Client: The target is a YbaB/EbfC family DNA-binding protein from Nocardioides.

Target sequence: MDIESITRDAEARLEAVAAMQSELQELRGRAQNRSGNVRVEVNPAGALLDLHLSESARDLAADQLAVEILRTVREAQVSVAADMRRIVGGLVPEERLAALSEGRIPDSTMRSVDEELANLRALRGQGR

Starting binder sequence: SRIDRLKERAEKAAEQLENLLEEFEEFAEESDSDDDDDDSDDDDDDDVVVIERRGKQKEMALKILINLIRLIIIADVLEKIEEIEQ

The two are predicted to dock like this:
Amino acid sequence: MDIESITRDAEARLEAVAAMQSELQELRGRAQNRSGNVRVEVNPAGALLDLHLSESARDLAADQLAVEILRTVREAQVSVAADMRRIVGGLVPEERLAALSEGRIPDSTMRSVDEELANLRALRGQGR
Amino acid sequence: SRIDRLKERAEKAAEQLENLLEEFEEFAEESDSDDDDDDSDDDDDDDVVVIERRGKQKEMALKILINLIRLIIIADVLEKIEEIEQ
């Protein structure tokens, strides 16, 4: 395999990573309760972006409305997490996906970071 | 040259990765301080703050992972080029 083929393959893989990142940024989780009077939208991090309550939602007692909102938000978060796993799951091991769901960086990922930074420093030292 | 461009991209990805790691560690330390727990169960406001903090951490962790993948791809290609040029 020649240098141009190796470089072209790397550029294609980097484009795929960029496309994945763009898809994740546009991803939304949406849910509504059974009656449809509570509708929500969340981003891939699970943050609430939009909450819509119809007039019939105001007929609920405050405690019941809070339960419906929280349940609907959780459903949207489950939905977006599943879609995120589908988009990312072909490129990363499951253990990294699980840690990502918890907002953590696993020790194995930190070791890979350290290794790749050290590799880059070694290449700079050689590449004078 | 094309190889020089890849080296520059690797350096930028490494710099961004180091910056993201510093930001992630600072955010985690603030969360530990703010996470003084009085787990009393009357917890609406606490749940919202915890959800937003977890969401921010997930977002930062995802950015770190994506930049690690970029760095691995570039490092692998540079190693292969070095092997050919021997």

Consultant: All structures and binding outcomes discussed here are computed predictions, not measurements.

Client: What do the binder mutations Gly55Ala and Ile73Phe do?

Consultant: The variant scores level with the parent sequence, which stays. Ala55 gains contact with the target's Gly46 and Ala47, while Phe73 lies against target Ala10, Arg13 and Leu14, as isoleucine does. This patch seems to accommodate either hydrophobic shape.

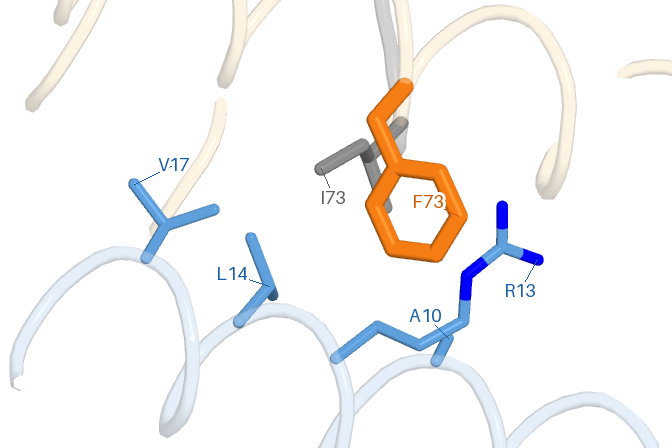
Ile73Phe beside target Ala10, Arg13 and Leu14, with the old side chain gray, the new one orange and target residues blue. Dashes in these pictures mark polar contacts in a single prediction; a bond that most other predictions lack is treated as absent in the text.

Client: What about Ile73Tyr with Ile84Leu?

Consultant: That scores far below the parent sequence. Tyr73 keeps only target Arg13, and Leu84 loosens the contact with target Ile3. Since phenylalanine is tolerated at 73, tyrosine's polar hydroxyl may be unwelcome, though Leu84 could share the blame.

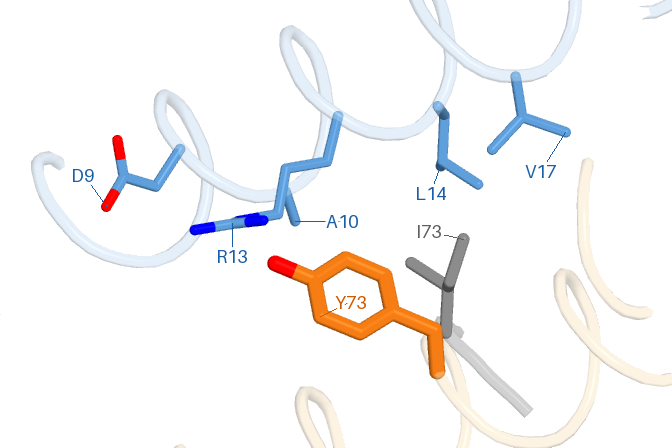
Ile73Tyr near target Ala10, Arg13 and Leu14.

Client: And Leu68Val with Leu71Arg?

Consultant: The score falls far below the parent's, and no reliable binding pose emerges. In the parent, Leu68 rests on target Ser112 and Val113, and Leu71 on target Glu116. Shortening one leucine and charging the other may disrupt the packing along this target helix.

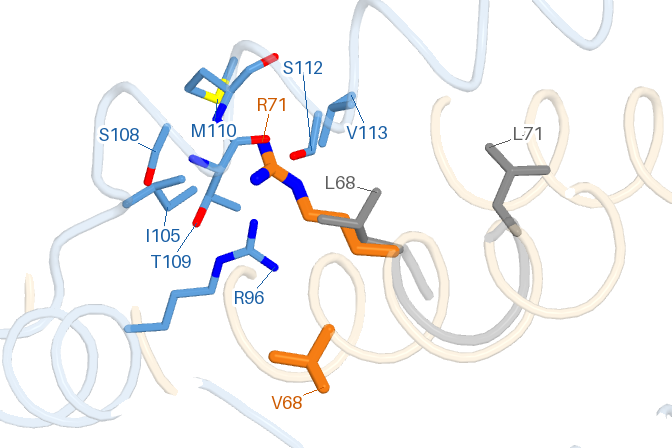
Leu68Val and Leu71Arg overlaid on the parent's pose, near target Thr109, Ser112 and Val113.

Client: How do Gln57Tyr, Lys58Phe, Leu62Tyr and Ile84Tyr fare together?

Consultant: They score below the parent sequence. Phe58 shifts to target Met84, Arg85 and Leu97, giving up lysine's hydrogen bond to the target's Ser101 backbone. Tyr62 trades target Leu100 for Met84, while Tyr57 and Tyr84 keep their old partners. The lost hydrogen bond is one possible cause.

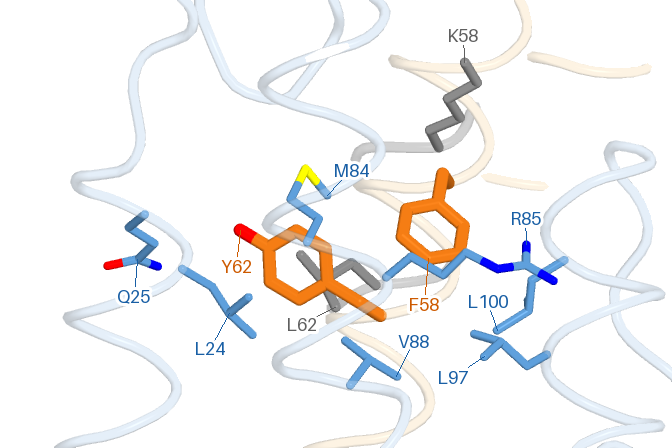
Lys58Phe and Leu62Tyr among target Leu24, Met84, Arg85 and Leu97.

Client: What happens with Glu11Gly, Ala14Phe, Leu21Met and Leu78Met?

Consultant: This variant also scores below the parent. Phe14 fills space against target Leu117, Leu120, Arg121 and Arg124, but Gly11 cannot form glutamate's salt bridge to Arg124. Met21 still meets target Met110, and Met78 has no consistent partner. The added packing may not repay the lost charge pair.

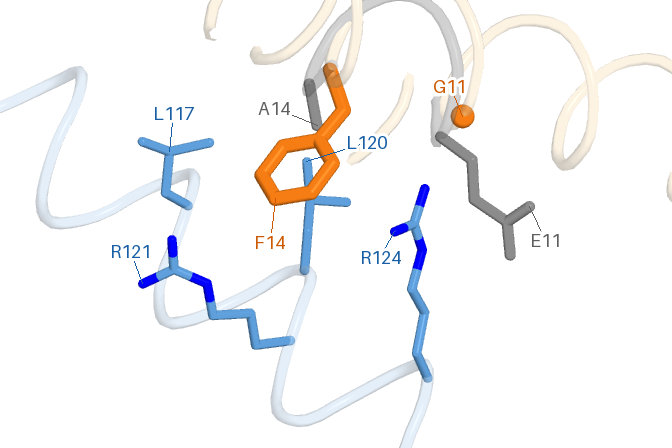
Ala14Phe and Glu11Gly facing target Leu117, Leu120, Arg121 and Arg124.

Client: What about Leu62Lys and Leu71Gly?

Consultant: They score far below the parent sequence, leaving the pose uncertain. Lysine would put a charge where Leu62 meets the target's nonpolar Leu24 and Leu100. Glycine removes the side chain lying against target Glu116 and can weaken a helix. Either could account for the drop.

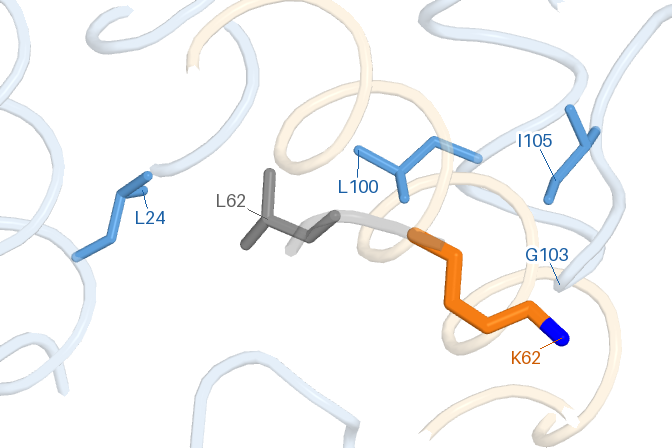
Leu62Lys overlaid on the parent's pose, beside target Leu24 and Leu100.

Client: And Arg2His with Glu18Met?

Consultant: The pair scores below the parent. His2 loses arginine's contact with target Thr7 and its salt bridge to target Glu11. Met18 still touches target Leu117 but cannot pair with Arg121. Losing these charge pairs may contribute.

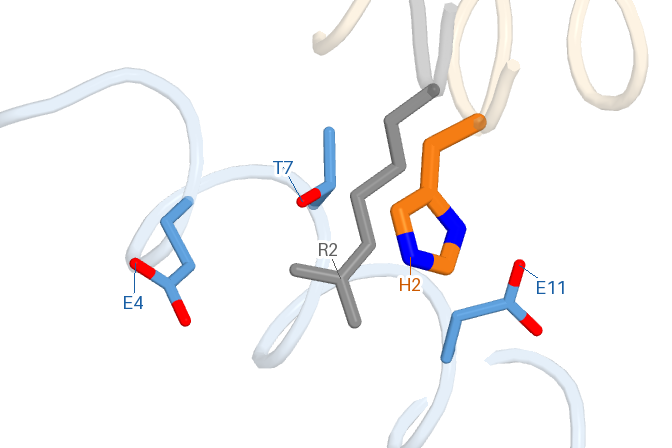
Arg2His near target Glu4, Thr7 and Glu11.

Client: How does Arg2Lys do with Leu68Ala?

Consultant: It scores about the same as the parent sequence, which is retained. Lys2 only grazes target Thr7, and Ala68 only grazes target Thr109 and Val113. Neither the Arg2 salt bridge nor the bulk of Leu68 looks essential, which casts suspicion on Leu71Arg in the earlier pairing with Leu68Val.

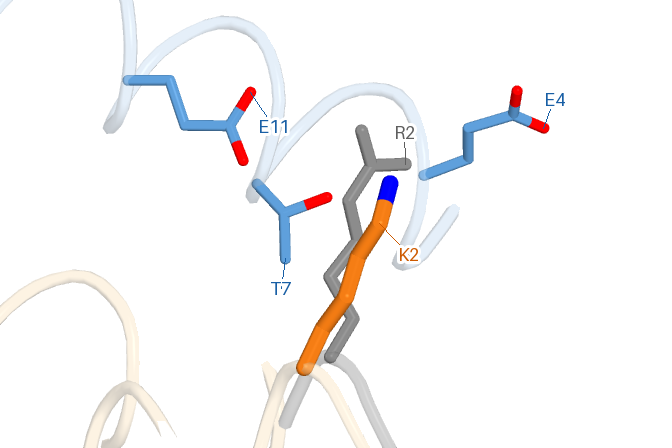
Arg2Lys beside target Glu4, Thr7 and Glu11.

Client: What do Leu65Glu and Asp76Glu do?

Consultant: This variant scores far above the parent and becomes the new parent sequence. Glu65 keeps leucine's contact with target Val92 and adds packing against Leu100, a salt bridge to Arg96 and a hydrogen bond to Thr109. Glu76, one carbon longer than aspartate, forms a salt bridge with target Arg13, previously only brushed. Binder Val48 also settles against target Val73, Arg74 and Gln77. Reaching the arginines plausibly helps, but the two mutations cannot be credited separately.

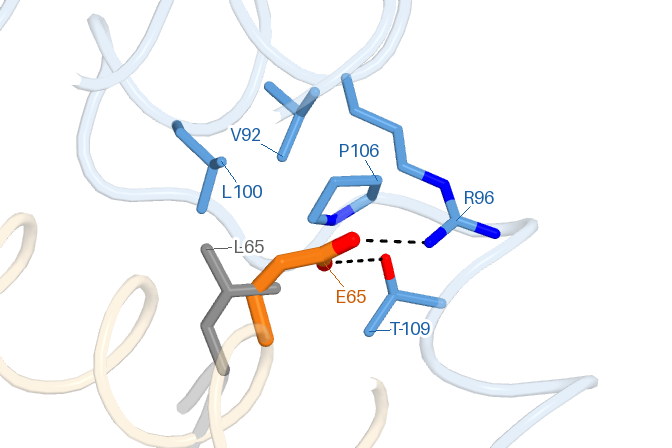
Leu65Glu among target Val92, Arg96, Leu100 and Thr109.

Client: What about Val48Ile, Glu52Asn, Glu65Tyr and Ile81Val?

Consultant: Together they score below the new parent. Ile48 loses valine's contacts with target Leu70, Val73, Arg74 and Gln77, and Asn52 drifts from target Gly46 and Ala47. Tyr65 keeps the packing but not the salt bridge or hydrogen bond, while Val81 still touches target Ile3. The losses may add up.

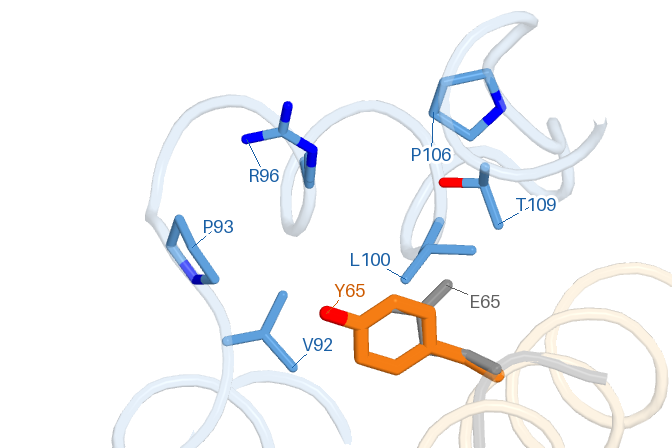
Glu65Tyr near target Val92, Arg96, Leu100 and Thr109.

Client: And Glu11Ile, Asp46Pro, Gly55Leu and Ile64Glu?

Consultant: These score far below the parent sequence, with no dependable pose. Ile11 cannot pair with target Arg124, and Glu64 would bring a charge against target Ile105. Proline restricts the backbone where Asp46 hydrogen-bonds to target Arg74, and Leu55 adds bulk near target Ala45. No single cause can be picked out.

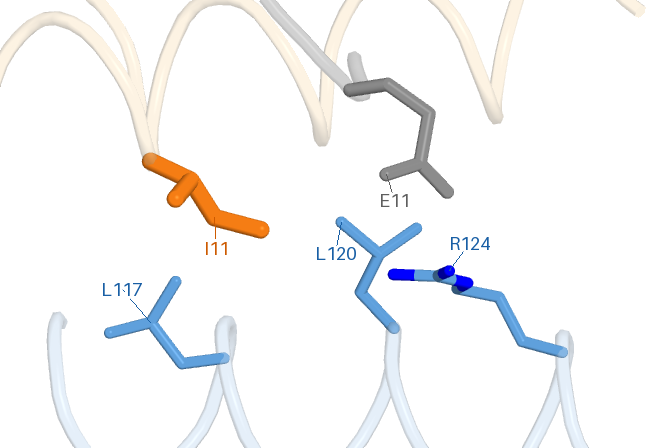
Glu11Ile overlaid on the parent's pose, near target Leu117, Leu120 and Arg124.

Client: How do Phe24Tyr, Asp47Gln, Lys58Arg and Val77Gly turn out?

Consultant: They score above the parent, and all are carried forward. Tyr24 stays against target Ile105 and adds a hydrogen bond to the Gly103 backbone. Gln47 hydrogen-bonds to target Arg74, which aspartate scarcely reaches. Arg58 bonds to the target backbone at Pro44 instead of Ser101, and lies against Ala81 and Met84. Gly77 gives up most of valine's packing on target Ile6 and Ala10, so the new polar contacts seem the likelier source of the gain.

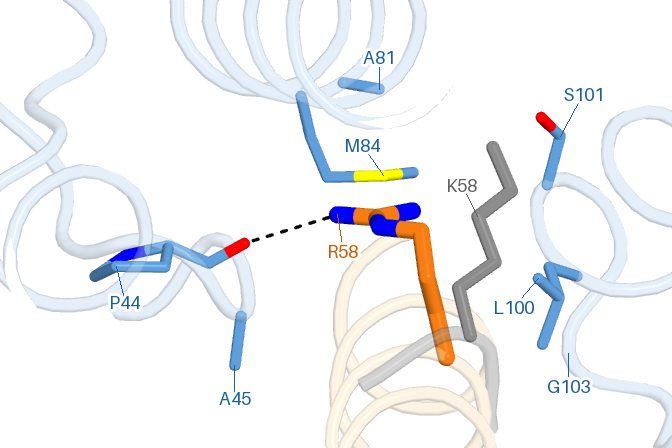
Lys58Arg among target Pro44, Ala81, Met84 and Ser101.

Client: What about Asp44Leu, Ile51Arg, Glu52Asn and Glu85Arg?

Consultant: The score is essentially unchanged, so the parent sequence stays. Leu44 extends its contact from target Leu70 to Arg71 and Arg74, and Arg51 keeps target Arg74 and Gln77. Asn52 loses target Gly46, and Arg85 largely leaves target Ile3. These positions appear tolerant, unless gains and losses cancel.

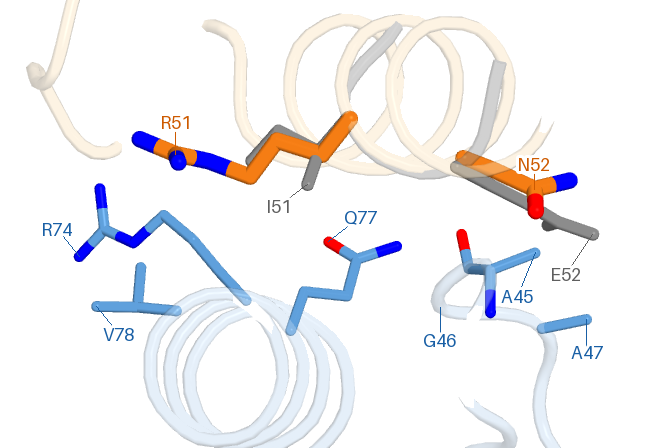
Ile51Arg and Glu52Asn near target Gly46, Ala47, Arg74 and Gln77.

Client: And Ile72Ala with Glu79Gln?

Consultant: That scores on a par with the parent and is not kept. Ala72 loses most of isoleucine's contact with target Glu116, and position 79 has no consistent partner either way. Ile72 apparently contributes little.

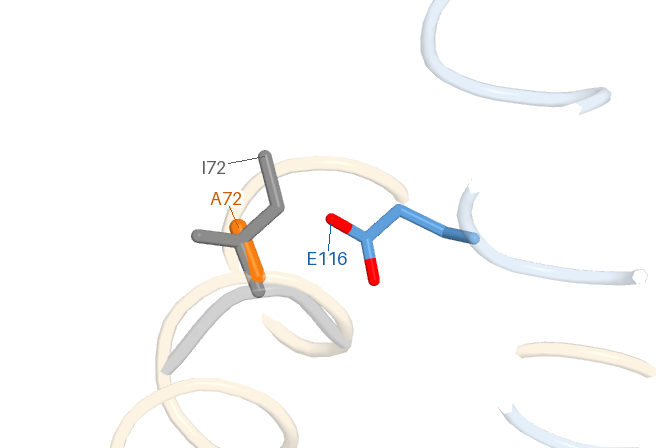
Ile72Ala beside target Glu116.

Client: What do Ile51Leu and Glu59Gln change?

Consultant: The variant scores about level with the parent sequence, which stands. Leu51 keeps target Gln77 but loses Arg74. Gln59 retains target Pro44 and Ala45 and adds Met84, suggesting that this position needs no negative charge.

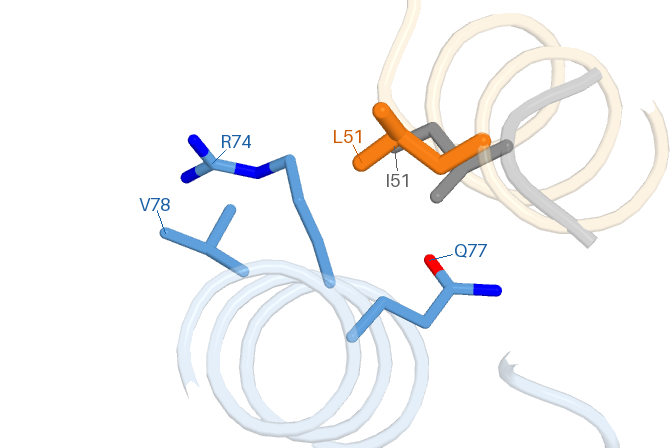
Ile51Leu near target Arg74 and Gln77.

Client: How about Glu18Tyr, Gly55Met, Arg58Leu and Ala61Met?

Consultant: They score far below the parent. Tyr18 gains target Leu117, Met55 spreads over target Ala45, Gly46, Gln77, Val80 and Ala81, and Met61 presses against target Leu100, Gly103 and Arg104. However, Leu58 keeps only target Met84, losing the Pro44 hydrogen bond, and binder Val48 loses its backbone bond to target Gln77. The added bulk may displace better interactions.

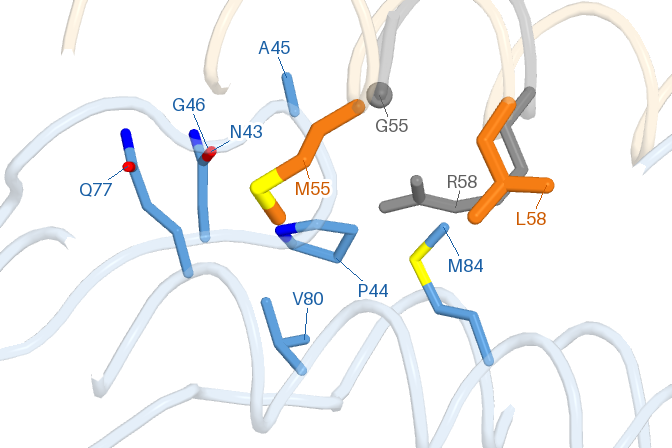
Arg58Leu and Gly55Met among target Pro44, Ala45, Gln77 and Met84.

Client: And Glu18Asn with Glu65Leu?

Consultant: This scores about the same as the parent sequence, which is kept. Position 18 has little target contact before or after. Leu65 gives up the bonds to target Arg96 and Thr109, while binder Tyr24 and Gln57 gain hydrogen bonds to the target backbone. Those may compensate, or Glu76 may deserve more of the credit for the earlier gain.

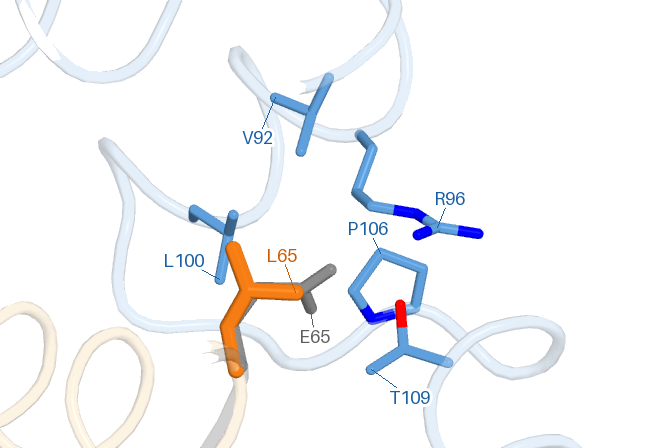
Glu65Leu near target Val92, Arg96, Leu100 and Thr109.

Client: Which design is best overall?

Consultant: The one carrying Phe24Tyr, Asp47Gln, Lys58Arg, Leu65Glu, Asp76Glu and Val77Gly. It scores far above the starting binder, with a confidently predicted interface.

Final binder sequence: SRIDRLKERAEKAAEQLENLLEEYEEFAEESDSDDDDDDSDDDDDDQVVVIERRGKQREMALKIEINLIRLIIIAEGLEKIEEIEQ

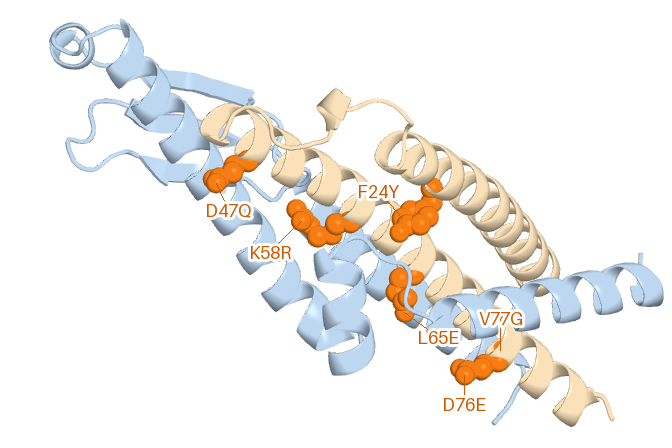
The final complex, with the target pale blue, the binder pale orange and side chains that differ from the start shown as orange spheres.

Client: What does this target want from a binder?

Consultant: The predictions favor a hydrophobic core, mostly on the binder's second helix: Leu62 against target Met84 and Val88, Ile64 against Ile105, Leu71 along Glu116, and isoleucine or phenylalanine at 73 against Ala10 and Leu14. Binder Val48 and Ile84 extend this packing to target Val73 and Ile3.

Around that core, they favor glutamates at binder positions 11 and 76, facing target Arg124 and Arg13. Glu65 suits target Arg96 but appears replaceable by leucine. Hydrogen-bonding side chains are favored at binder Arg58 and Tyr24, which reach the target backbone, and at Gln47, which meets target Arg74. Binder positions 51, 59, 68 and 72 allow some variation.

They disfavor charges at binder positions 62, 64 and 71, glycine at 71, tyrosine at 73, large residues at 55, and nonpolar replacements at 11 or 58. Each of these comes from a variant with several mutations, so the individual preferences remain inferences.